The surface the binder covers belongs to a DUF4180 domain-containing protein from Aquimarina. It combines one face of a helix, the edge of a neighboring strand, a tryptophan-bearing second helix and several polar loops. The binder is an antibody Fv, one heavy-chain and one light-chain variable domain. All structures and outcomes here are computed, not measured, so experiments may disagree.

Target sequence: MSEKFDKFYELEFYDTFVVVTVYKDVLLTLEKASKIREEIKLHFKSQDFLMITYRKFQHEVVKEVFQQGLPQNMKGLAIVSEEKTERDIALQQQKLFDKSFAFFSTLEEAKSWAEGYF

Starting binder, heavy-chain then light-chain: VH: EVQLQQSGPELVKPGASVKMSCKASGYTFTDHDMHWVKQKPGQGLEWIGYIGPNSGRTKYNEKFKGKATLTSDKSSSTAYMELSSLASEDSAVYYCARVGRSSAFAYWGQGTLVTVSA VL: NIMMTQSPSSLAVSAGEKVTMSCKSSQSLLGSGDEGQFFAWYQQKPGQSPKLLIYWASIRESGVPDRFTGSGSGTDFTLTISSVQAEDLAVYYCHQARGPPTFGGGTKLEIK

This is the structural model for those sequences.
């Protein structure tokens, strides 16, 4: 039986990408990430897409999230944060991820990248 | 380990077509786009385009639209490029390449030499 | 399309010398927190496929000797080889993937 979680994320869907925002002080475990991905899979089905994670709020992500349960049709990941230290964290997380990976300081830059990707 | 094995050299006449292959191993073929790059003898590198094997989505450098056609076969983990209406300027080595942990091409095939000769 | 301009087009040095080559993009490869994530250097030895040398402008690919150093941001990027060895005979290409991928024209390194 799956555990029910209080809403801990928001999704904003676009034609070929999704913006994911995880709420403040969430520990993003593989189980929680799977919940988010289930909703994303229902939207995109077999269509290739990019994920943009907007790190608007401080939260933690366990490393397994970058390595397991990734949707097969997710072709890349962008991390967005205005915080300089988040770039250093993203670089470490990039080592765990074997698809297209980018970091942006603004959501507009990430969206522009995603719109031109396909 | 990731390996990209390309088909052997081709000697073809002007006006003909050629279809070359790139067989992937060491990773899940449908998880990653396959890119193609042209290199004329003694010259630099030109990006041709890519195919996403999962969806069949392609993107072409405008210069190669109508010249190159990218396809793939999921069951054999093989990407293909067909070059049509061959002319002397099409004589080159053609590489397949895959993006690694960044947006850079971490994996390259050994190249397929195409020689267009009257 | 983003143009990549390399200089010099060729150079020859003695083994043990320091080598510096540059690459300029026609557009910034930066967002405000991006220090070259779309920029890479490749080495192509005679008769071989290109080999990824540096990604994210400054990070060495696995197995690349520490004598190779990438630096730069925005539009100006530099590859430095601190003490050139005979095996470094190659053409070096810069590359951007901010937009559709493009490569510089190459810098040919010869060892005297």
């Amino acid at each position: 039986m799956s555990e029910k979680f209080d809403k801990f994320y928001e999704l904003e869907f676009y034609d070929t990408f999704v913006v994911v925002t995880v709420y403040k002080d969430v520990l993003l475990t593989l189980e929680k990430a799977s919940k988010i991905r289930e909703e994303i899979k229902l939207h995109f089905k077999s269509q290739d897409f990019l994920m943009i994670t907007y790190r608007k709020f401080q939260h933690e992500v366990v490393k397994e999230v970058f390595q397991q349960g990734l949707p097969q049709n997710m072709k890349g990941l962008a991390i967005v944060s205005e915080e300089k230290t988040e770039r250093d964290i993203a670089l470490q997380q990039q080592k765990l991820f074997d698809k297209s990976f980018a970091f942006f300081s603004t959501l507009e830059e990430a969206k522009s990248w995603a719109e031109g990707y396909f | 380990e990731v390996q990209l094995q390309q088909s052997g050299p081709e000697l073809v006449k002007p006006g003909a077509s050629v279809k070359m292959s790139c067989k992937a191993s060491g990773y899940t073929f449908t998880d990653h786009d396959m890119h193609w790059v042209k290199q004329k003898p003694g010259q630099g590198l030109e990006w041709i385009g890519y195919i996403g094997p999962n969806s069949g989505r392609t993107k072409y450098n405008e210069k190669f639209k109508g010249k190159a056609t990218l396809t793939s076969d999921k069951s054999s983990s093989t990407a293909y490029m067909e070059l049509s209406s061959l002319a002397s300027e099409d004589s080159a080595v053609y590489y397949c390449a895959r993006v690694g942990r960044s947006s850079a091409f971490a994996y390259w095939g050994q190249g397929t030499l195409v020689t267009v000769s009257a | 399309n983003i143009m990549m301009t390399q200089s010099p087009s060729s150079l020859a040095v003695s083994a043990g010398e320091k080598v510096t080559m540059s690459c300029k993009s026609s557009q910034s490869l930066l967002g405000s927190g991006d220090e070259g994530q779309f920029f890479a250097w490749y080495q192509q030895k005679p008769g071989q496929s290109p080999k990824l040398l540096i990604y994210w402008a400054s990070i060495r690919e696995s197995g690349v000797p520490d004598r190779f150093t990438g630096s730069g941001s925005g539009t100006d990027f530099t590859l430095t080889i601190s003490s050139v060895q005979a095996e470094d005979l190659a053409v070096y290409y810069c590359h951007q993937a901010r937009g559709p991928p493009t490569f510089g024209g190459g810098t040919k390194l010869e060892i005297k």

Numbering runs sequentially along each chain. In the starting model, the heavy chain covers the target's loops: N54 and S55 hydrogen-bond to target D48, and T30 reaches target Q72 and K75. The light chain covers the greasier part: W56 rests against target L91 and F101, and F38 sits against target A102, F104 and W113. Each mutant below is built on the current lead, which at first is this starting design.

## Mutant 1: heavy-chain Y50R and S102I, light-chain G33R

The predicted interface for Y50R, S102I and G33R together is likely worse than that of the current lead, so the starting design stays. In the lead, heavy-chain Y50 (CDR-H2) uses its side chain to hydrogen-bond to the backbone of target Y117. Heavy-chain S102 (CDR-H3) only grazes target Q94 and S100. Light-chain G33 (CDR-L1) makes hydrogen bonds through its own backbone to target R87 and S105. None of the three replacements gets a placement the model trusts. One possible reason is that R33 brings a positive charge close to target R87, which is also positive. The edits came together, so none can be singled out.

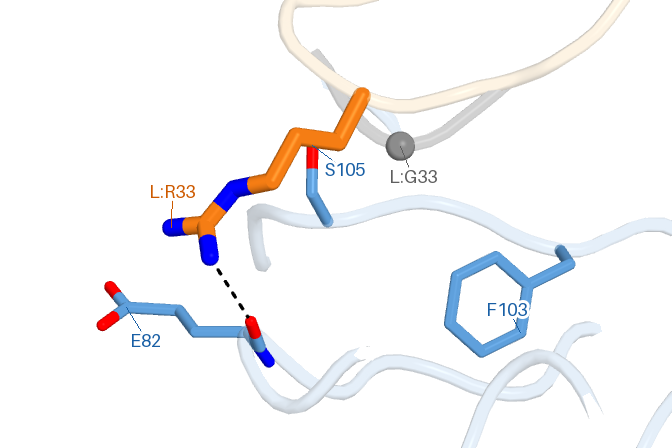
Light-chain G33R, with the old side chain in gray, the new one in orange and target residues E82, F103 and S105 in blue. Throughout, dashed lines are the polar contacts of just the one model drawn; the text follows the consensus of the predictions, so the two can differ.

## Mutant 2: light-chain W56D

Binding of the binder after W56D is predicted to be worse than that of the current lead, which stays unchanged. Light-chain W56 (CDR-L2) lays a broad aromatic side chain against target L91 and F101. The model cannot place D56 reliably. The likely reason is a mismatch: aspartate is small and charged, and offers little to two nonpolar neighbors. This edit stands alone, so the predicted loss belongs to it.

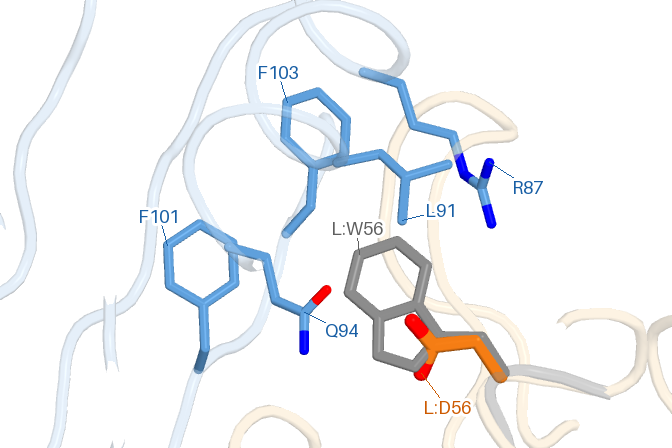
Light-chain W56D, laid onto the earlier design's pose, near target R87, L91, Q94, F101 and F103.

## Mutant 3: heavy-chain D33P and G100L, light-chain I59K

Verdict on the mutant carrying D33P, G100L and I59K: a predicted impaired binder, and the current lead is kept. All three original residues make only light contact. Heavy-chain D33 (CDR-H1) lies near target K75 and Y117, heavy-chain G100 (CDR-H3) near target D98 and K99, and light-chain I59 (CDR-L2) near target L91. The new side chains have no dependable position. D33P removes a negative charge from beside the positive target K75, which may contribute, but the trio does not show which edit matters most.

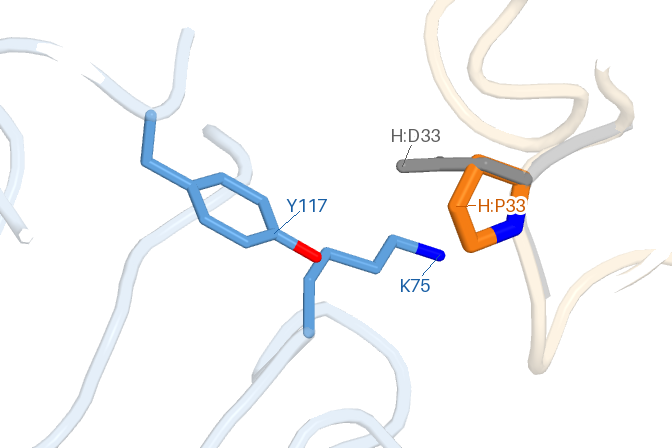
Heavy-chain D33P, laid onto the earlier design's pose, near target K75 and Y117.

## Mutant 4: heavy-chain T30R, Y50I and S55R

The predicted interface for T30R, Y50I and S55R is likely worse than that of the current lead, which is still the starting design. T30 (CDR-H1) hydrogen-bonds to target Q72 with its side chain and to target K75 through its backbone. Y50 bonds to the backbone of target Y117, and S55 (CDR-H2) to target D48. The model settles on no clear arrangement for the replacements. Isoleucine's side chain cannot hydrogen-bond, so Y50I probably gives up the link to Y117. How much each edit costs remains open.

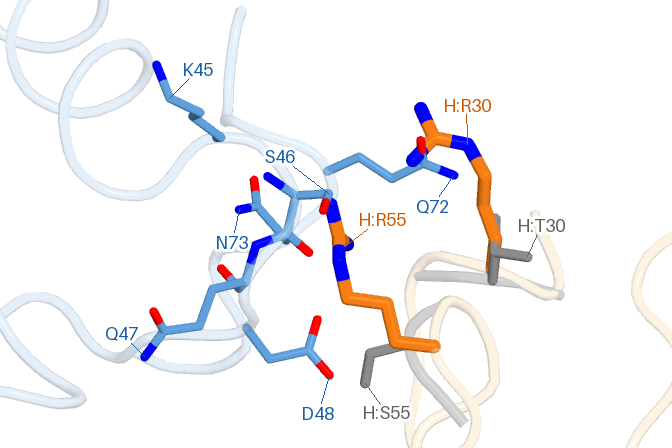
Heavy-chain T30R and S55R, laid onto the earlier design's pose, near target K45, S46, Q47, D48, Q72 and N73.

## Mutant 5: light-chain E35Y

Binding of the binder after E35Y is predicted to be better than that of the current lead, so this mutant becomes the new lead. Light-chain E35 (CDR-L1) merely brushes target R87, whereas Y35 lies against both target R87 and F103. The larger aromatic side chain probably helps by covering more of this surface. Elsewhere in the model, heavy-chain R98 gains a salt bridge with target D98 and light-chain W56 a contact with target Q94, while light-chain G33 loses its backbone hydrogen bond to target S105.

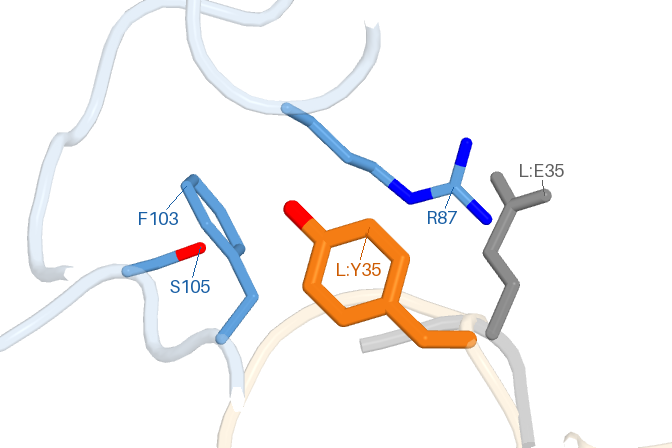
Light-chain E35Y, with target R87, F103 and S105.

## Mutant 6: light-chain D34P

Verdict on the D34P mutant: a predicted binder that is far more than slightly impaired. It falls well below the current lead, and the E35Y design carries on. Light-chain D34 (CDR-L1) has no lasting contact with the target in the lead, and P34 receives no reliable position. The contacts therefore do not explain the size of this loss.

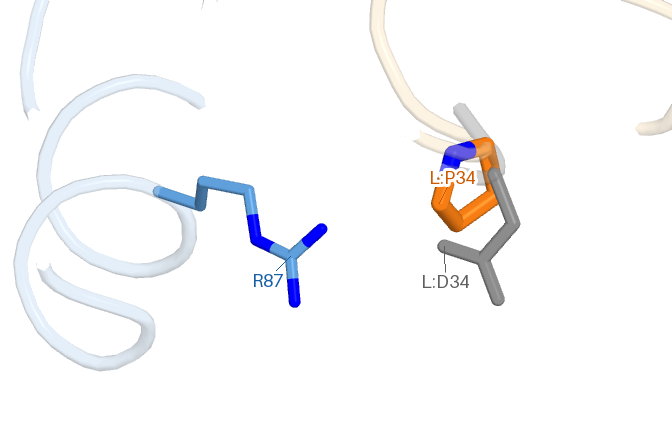
Light-chain D34P, with target R87.

## Mutant 7: light-chain G31N, S32D and F38V

The predicted interface for G31N, S32D and F38V is likely much worse than that of the current lead, which stays. All three positions are in CDR-L1. G31 lightly meets target F104 and E109. S32 is busy: its side chain hydrogen-bonds to target S105 and E109, and its backbone also bonds to E109. F38 rests against target F104 and W113. None of the new residues is placed with confidence. S32D sets a negative charge beside the negative target E109, a plausible source of repulsion, though the edits are not separated.

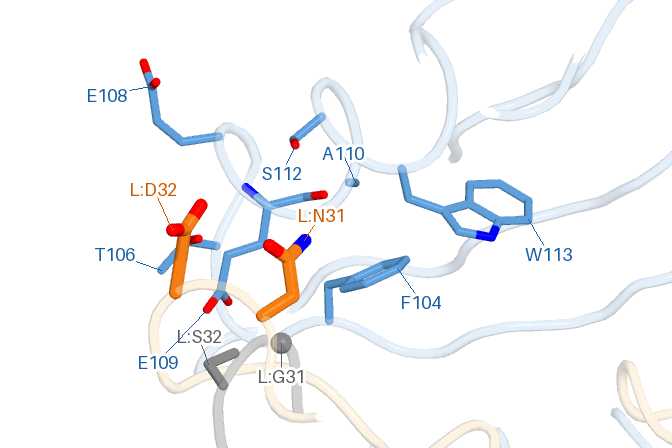
Light-chain S32D and G31N, laid onto the earlier design's pose, near target F104, T106, E108, E109, A110, S112 and W113.

## Mutant 8: heavy-chain D33W

Binding of the binder after D33W is predicted to be much worse than that of the current lead, so the E35Y design remains. Heavy-chain D33 touches target K75 only lightly, and W33 finds no position the model supports. Tryptophan is bulky and uncharged, so it probably loses the charge match with K75 while needing more room. Here the edit is alone, and the predicted loss is its own.

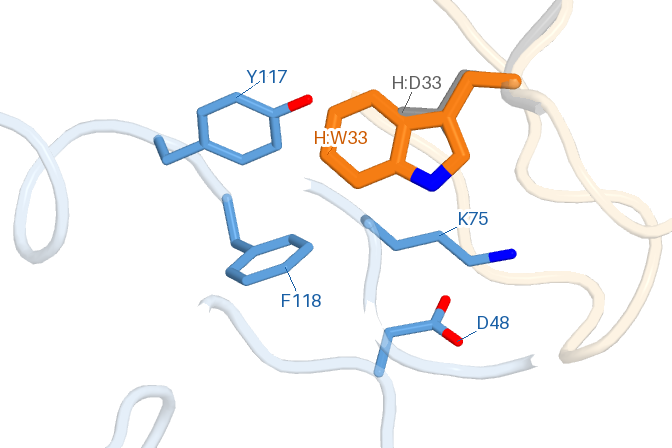
Heavy-chain D33W, laid onto the earlier design's pose, near target D48, K75, Y117 and F118.

## Mutant 9: heavy-chain T30V, light-chain S32G and D34P

Verdict on the mutant with T30V, S32G and D34P: a predicted improved binder, and the new lead. V30 swaps the side-chain hydrogen bond to target Q72 for simple contact, and keeps the backbone bond to target K75. G32 gives up S32's bonds to target S105 and E109, leaving a faint touch on F101 and A102. P34 now bonds through its backbone to target R87 and lies against R87, A90, L91, Q94, F101 and F103.

Light-chain G31, Y35 and R98 also gain hydrogen bonds, to target F103, D88 and S112. In exchange, heavy-chain H32, R98 and R101 lose contacts with target K99, D98 and Q94. Nonpolar proline probably suits the greasy residues around it. Yet D34P alone is predicted to do badly, so its value seems to depend on its company, and the contacts do not say why.

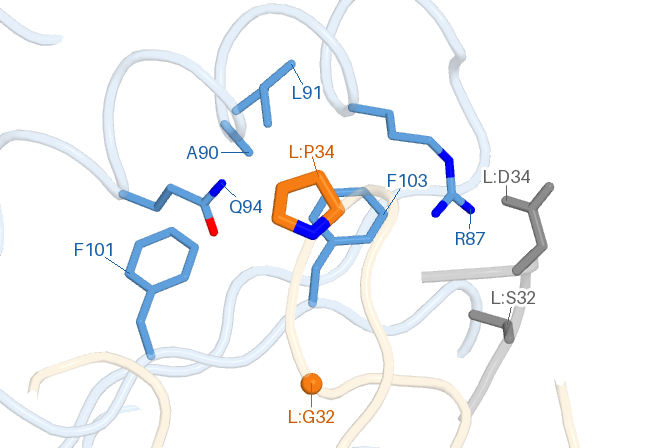
Light-chain D34P and S32G, with the old binder laid onto the new pose, near target R87, A90, L91, Q94, F101 and F103.

## Mutant 10: heavy-chain S103M

The predicted interface for S103M is likely better than that of the current lead, so this mutant takes over. Heavy-chain S103 (CDR-H3) just reaches target S100, while M103 lies against both S100 and W113. Methionine's longer, nonpolar side chain probably suits the tryptophan better than small, polar serine. Heavy-chain R101 also gains a side-chain hydrogen bond to the backbone of target Q94.

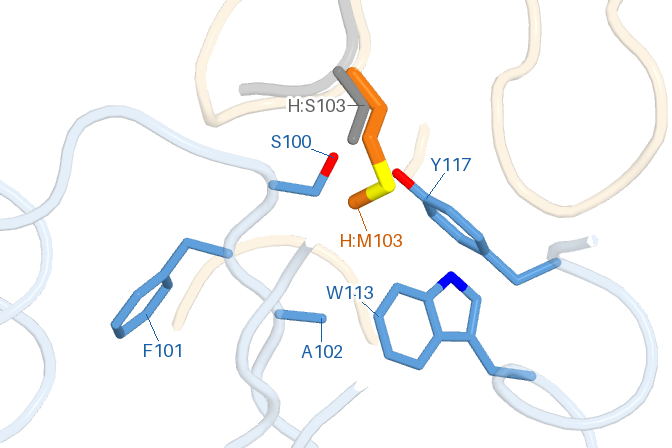
Heavy-chain S103M, with target S100, F101, A102, W113 and Y117.

## Mutant 11: heavy-chain V30I, N54R and R57I

Binding of the binder after V30I, N54R and R57I is predicted to be much worse than that of the current lead, which holds its place. V30 touches target Q72 and bonds through its backbone to K75. N54 (CDR-H2) hydrogen-bonds to target D48. R57 (CDR-H2) forms a salt bridge with D48 and also covers target F118. The replacements lack a believable placement. Uncharged I57 cannot form that salt bridge, which may explain part of the loss, but the three edits are not tested apart.

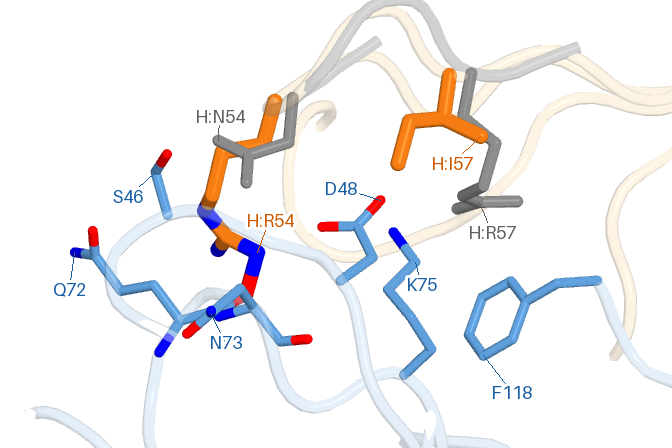
Heavy-chain N54R and R57I, with target S46, D48, Q72, N73, K75 and F118.

## Mutant 12: heavy-chain T28I, D31T and G52S

Verdict on the mutant with T28I, D31T and G52S: a predicted improved binder, and the new lead. T28 (CDR-H1) goes from a faint touch on target Q72 to none as I28. D31 (CDR-H1) gives up hydrogen bonds to target Q72 and K75, and T31 only skims K75 and K99. G52 (CDR-H2) has no contact, but S52 hydrogen-bonds to target D48 and K75. Serine's polar side chain, where glycine has none, is a likely contributor.

Nearby, heavy-chain D33 gains a salt bridge with K75 and R101 a contact with Q94, while light-chain G31 loses its backbone bond to F103. Credit stays with the trio.

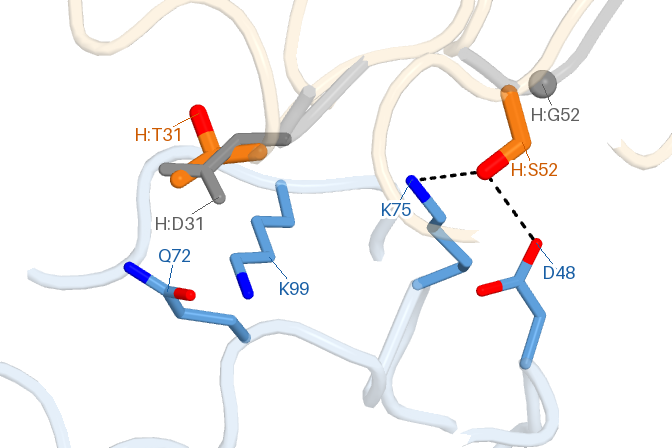
Heavy-chain D31T and G52S, with target D48, Q72, K75 and K99.

## Mutant 13: heavy-chain R98V, V99S and R101Y

The predicted interface for R98V, V99S and R101Y is likely much worse than that of the current lead, which stays. All three sit in CDR-H3. R98 and V99 lightly meet target D98 and S100. R101 does far more: its side chain hydrogen-bonds to the backbone of target Q94 and F97 and lies along Q94, and its backbone pairs with that of F101. The model offers no firm position for the new residues. Tyrosine has fewer hydrogen-bonding groups than arginine, so Y101 may not replace both side-chain links. The blame is still shared.

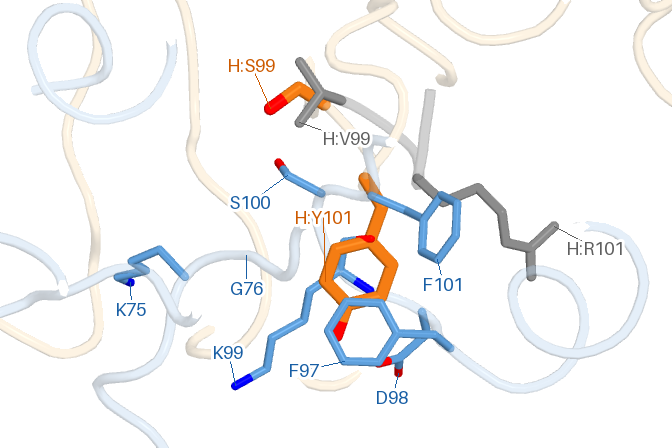
Heavy-chain R101Y and V99S, laid onto the earlier design's pose, near target K75, G76, F97, D98, K99, S100 and F101.

## Mutant 14: heavy-chain N54D and R101N, light-chain Y35F

Binding of the binder after N54D, R101N and Y35F is predicted to be much worse than that of the current lead, which is kept. N54 hydrogen-bonds to target D48 and touches N73. R101 holds the same bonds to target Q94, F97 and F101 as before. Light-chain Y35 touches target R87 and L91 and hydrogen-bonds to D88. The model commits to no pose for the new side chains. N54D places a negative charge next to negative D48, a likely penalty, but the edits cannot be ranked.

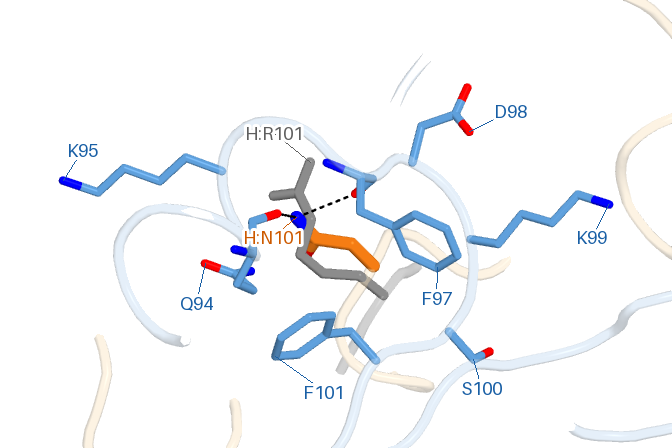
Heavy-chain R101N, with target Q94, K95, F97, D98, K99, S100 and F101.

## The overall best

The best design is mutant 12, predicted to be far better than the start. It carries heavy-chain T28I, T30V, D31T, G52S and S103M, and light-chain S32G, D34P and E35Y.

Final binder, heavy-chain then light-chain: VH: EVQLQQSGPELVKPGASVKMSCKASGYIFVTHDMHWVKQKPGQGLEWIGYISPNSGRTKYNEKFKGKATLTSDKSSSTAYMELSSLASEDSAVYYCARVGRSMAFAYWGQGTLVTVSA VL: NIMMTQSPSSLAVSAGEKVTMSCKSSQSLLGGGPYGQFFAWYQQKPGQSPKLLIYWASIRESGVPDRFTGSGSGTDFTLTISSVQAEDLAVYYCHQARGPPTFGGGTKLEIK

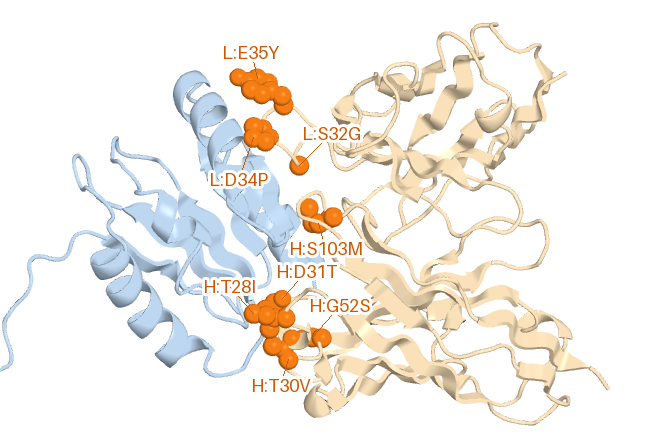
The whole final complex, with the target in pale blue, the binder in pale orange and the side chains that differ from the start as orange spheres.

## What this target wants from a binder

Around target D48 and K75, the predictions favor small polar residues and well-placed charge. Heavy-chain S52, N54 and S55 hydrogen-bond to D48, and D33 pairs with K75. Keep D33: tryptophan there is predicted to be costly on its own, and proline appears in a losing group. Leave N54 alone too, since arginine and aspartate both appear in losing groups.

Across the target's helix and strand, the predictions favor broad, mostly nonpolar side chains. Light-chain W56 covers target Q94 and F101, and aspartate there is predicted to hurt by itself. Light-chain Y35 and heavy-chain M103 each help as single edits. Light-chain F38 also belongs to this patch, though its valine variant was tested only in company. Light-chain P34 is favored only alongside S32G and T30V.

Heavy-chain R101 links the two regions through target Q94, F97 and F101. Both replacements tried there sit in losing groups, so keeping arginine is the cautious choice. Avoid, above all, charge against greasy residues and like charge against like.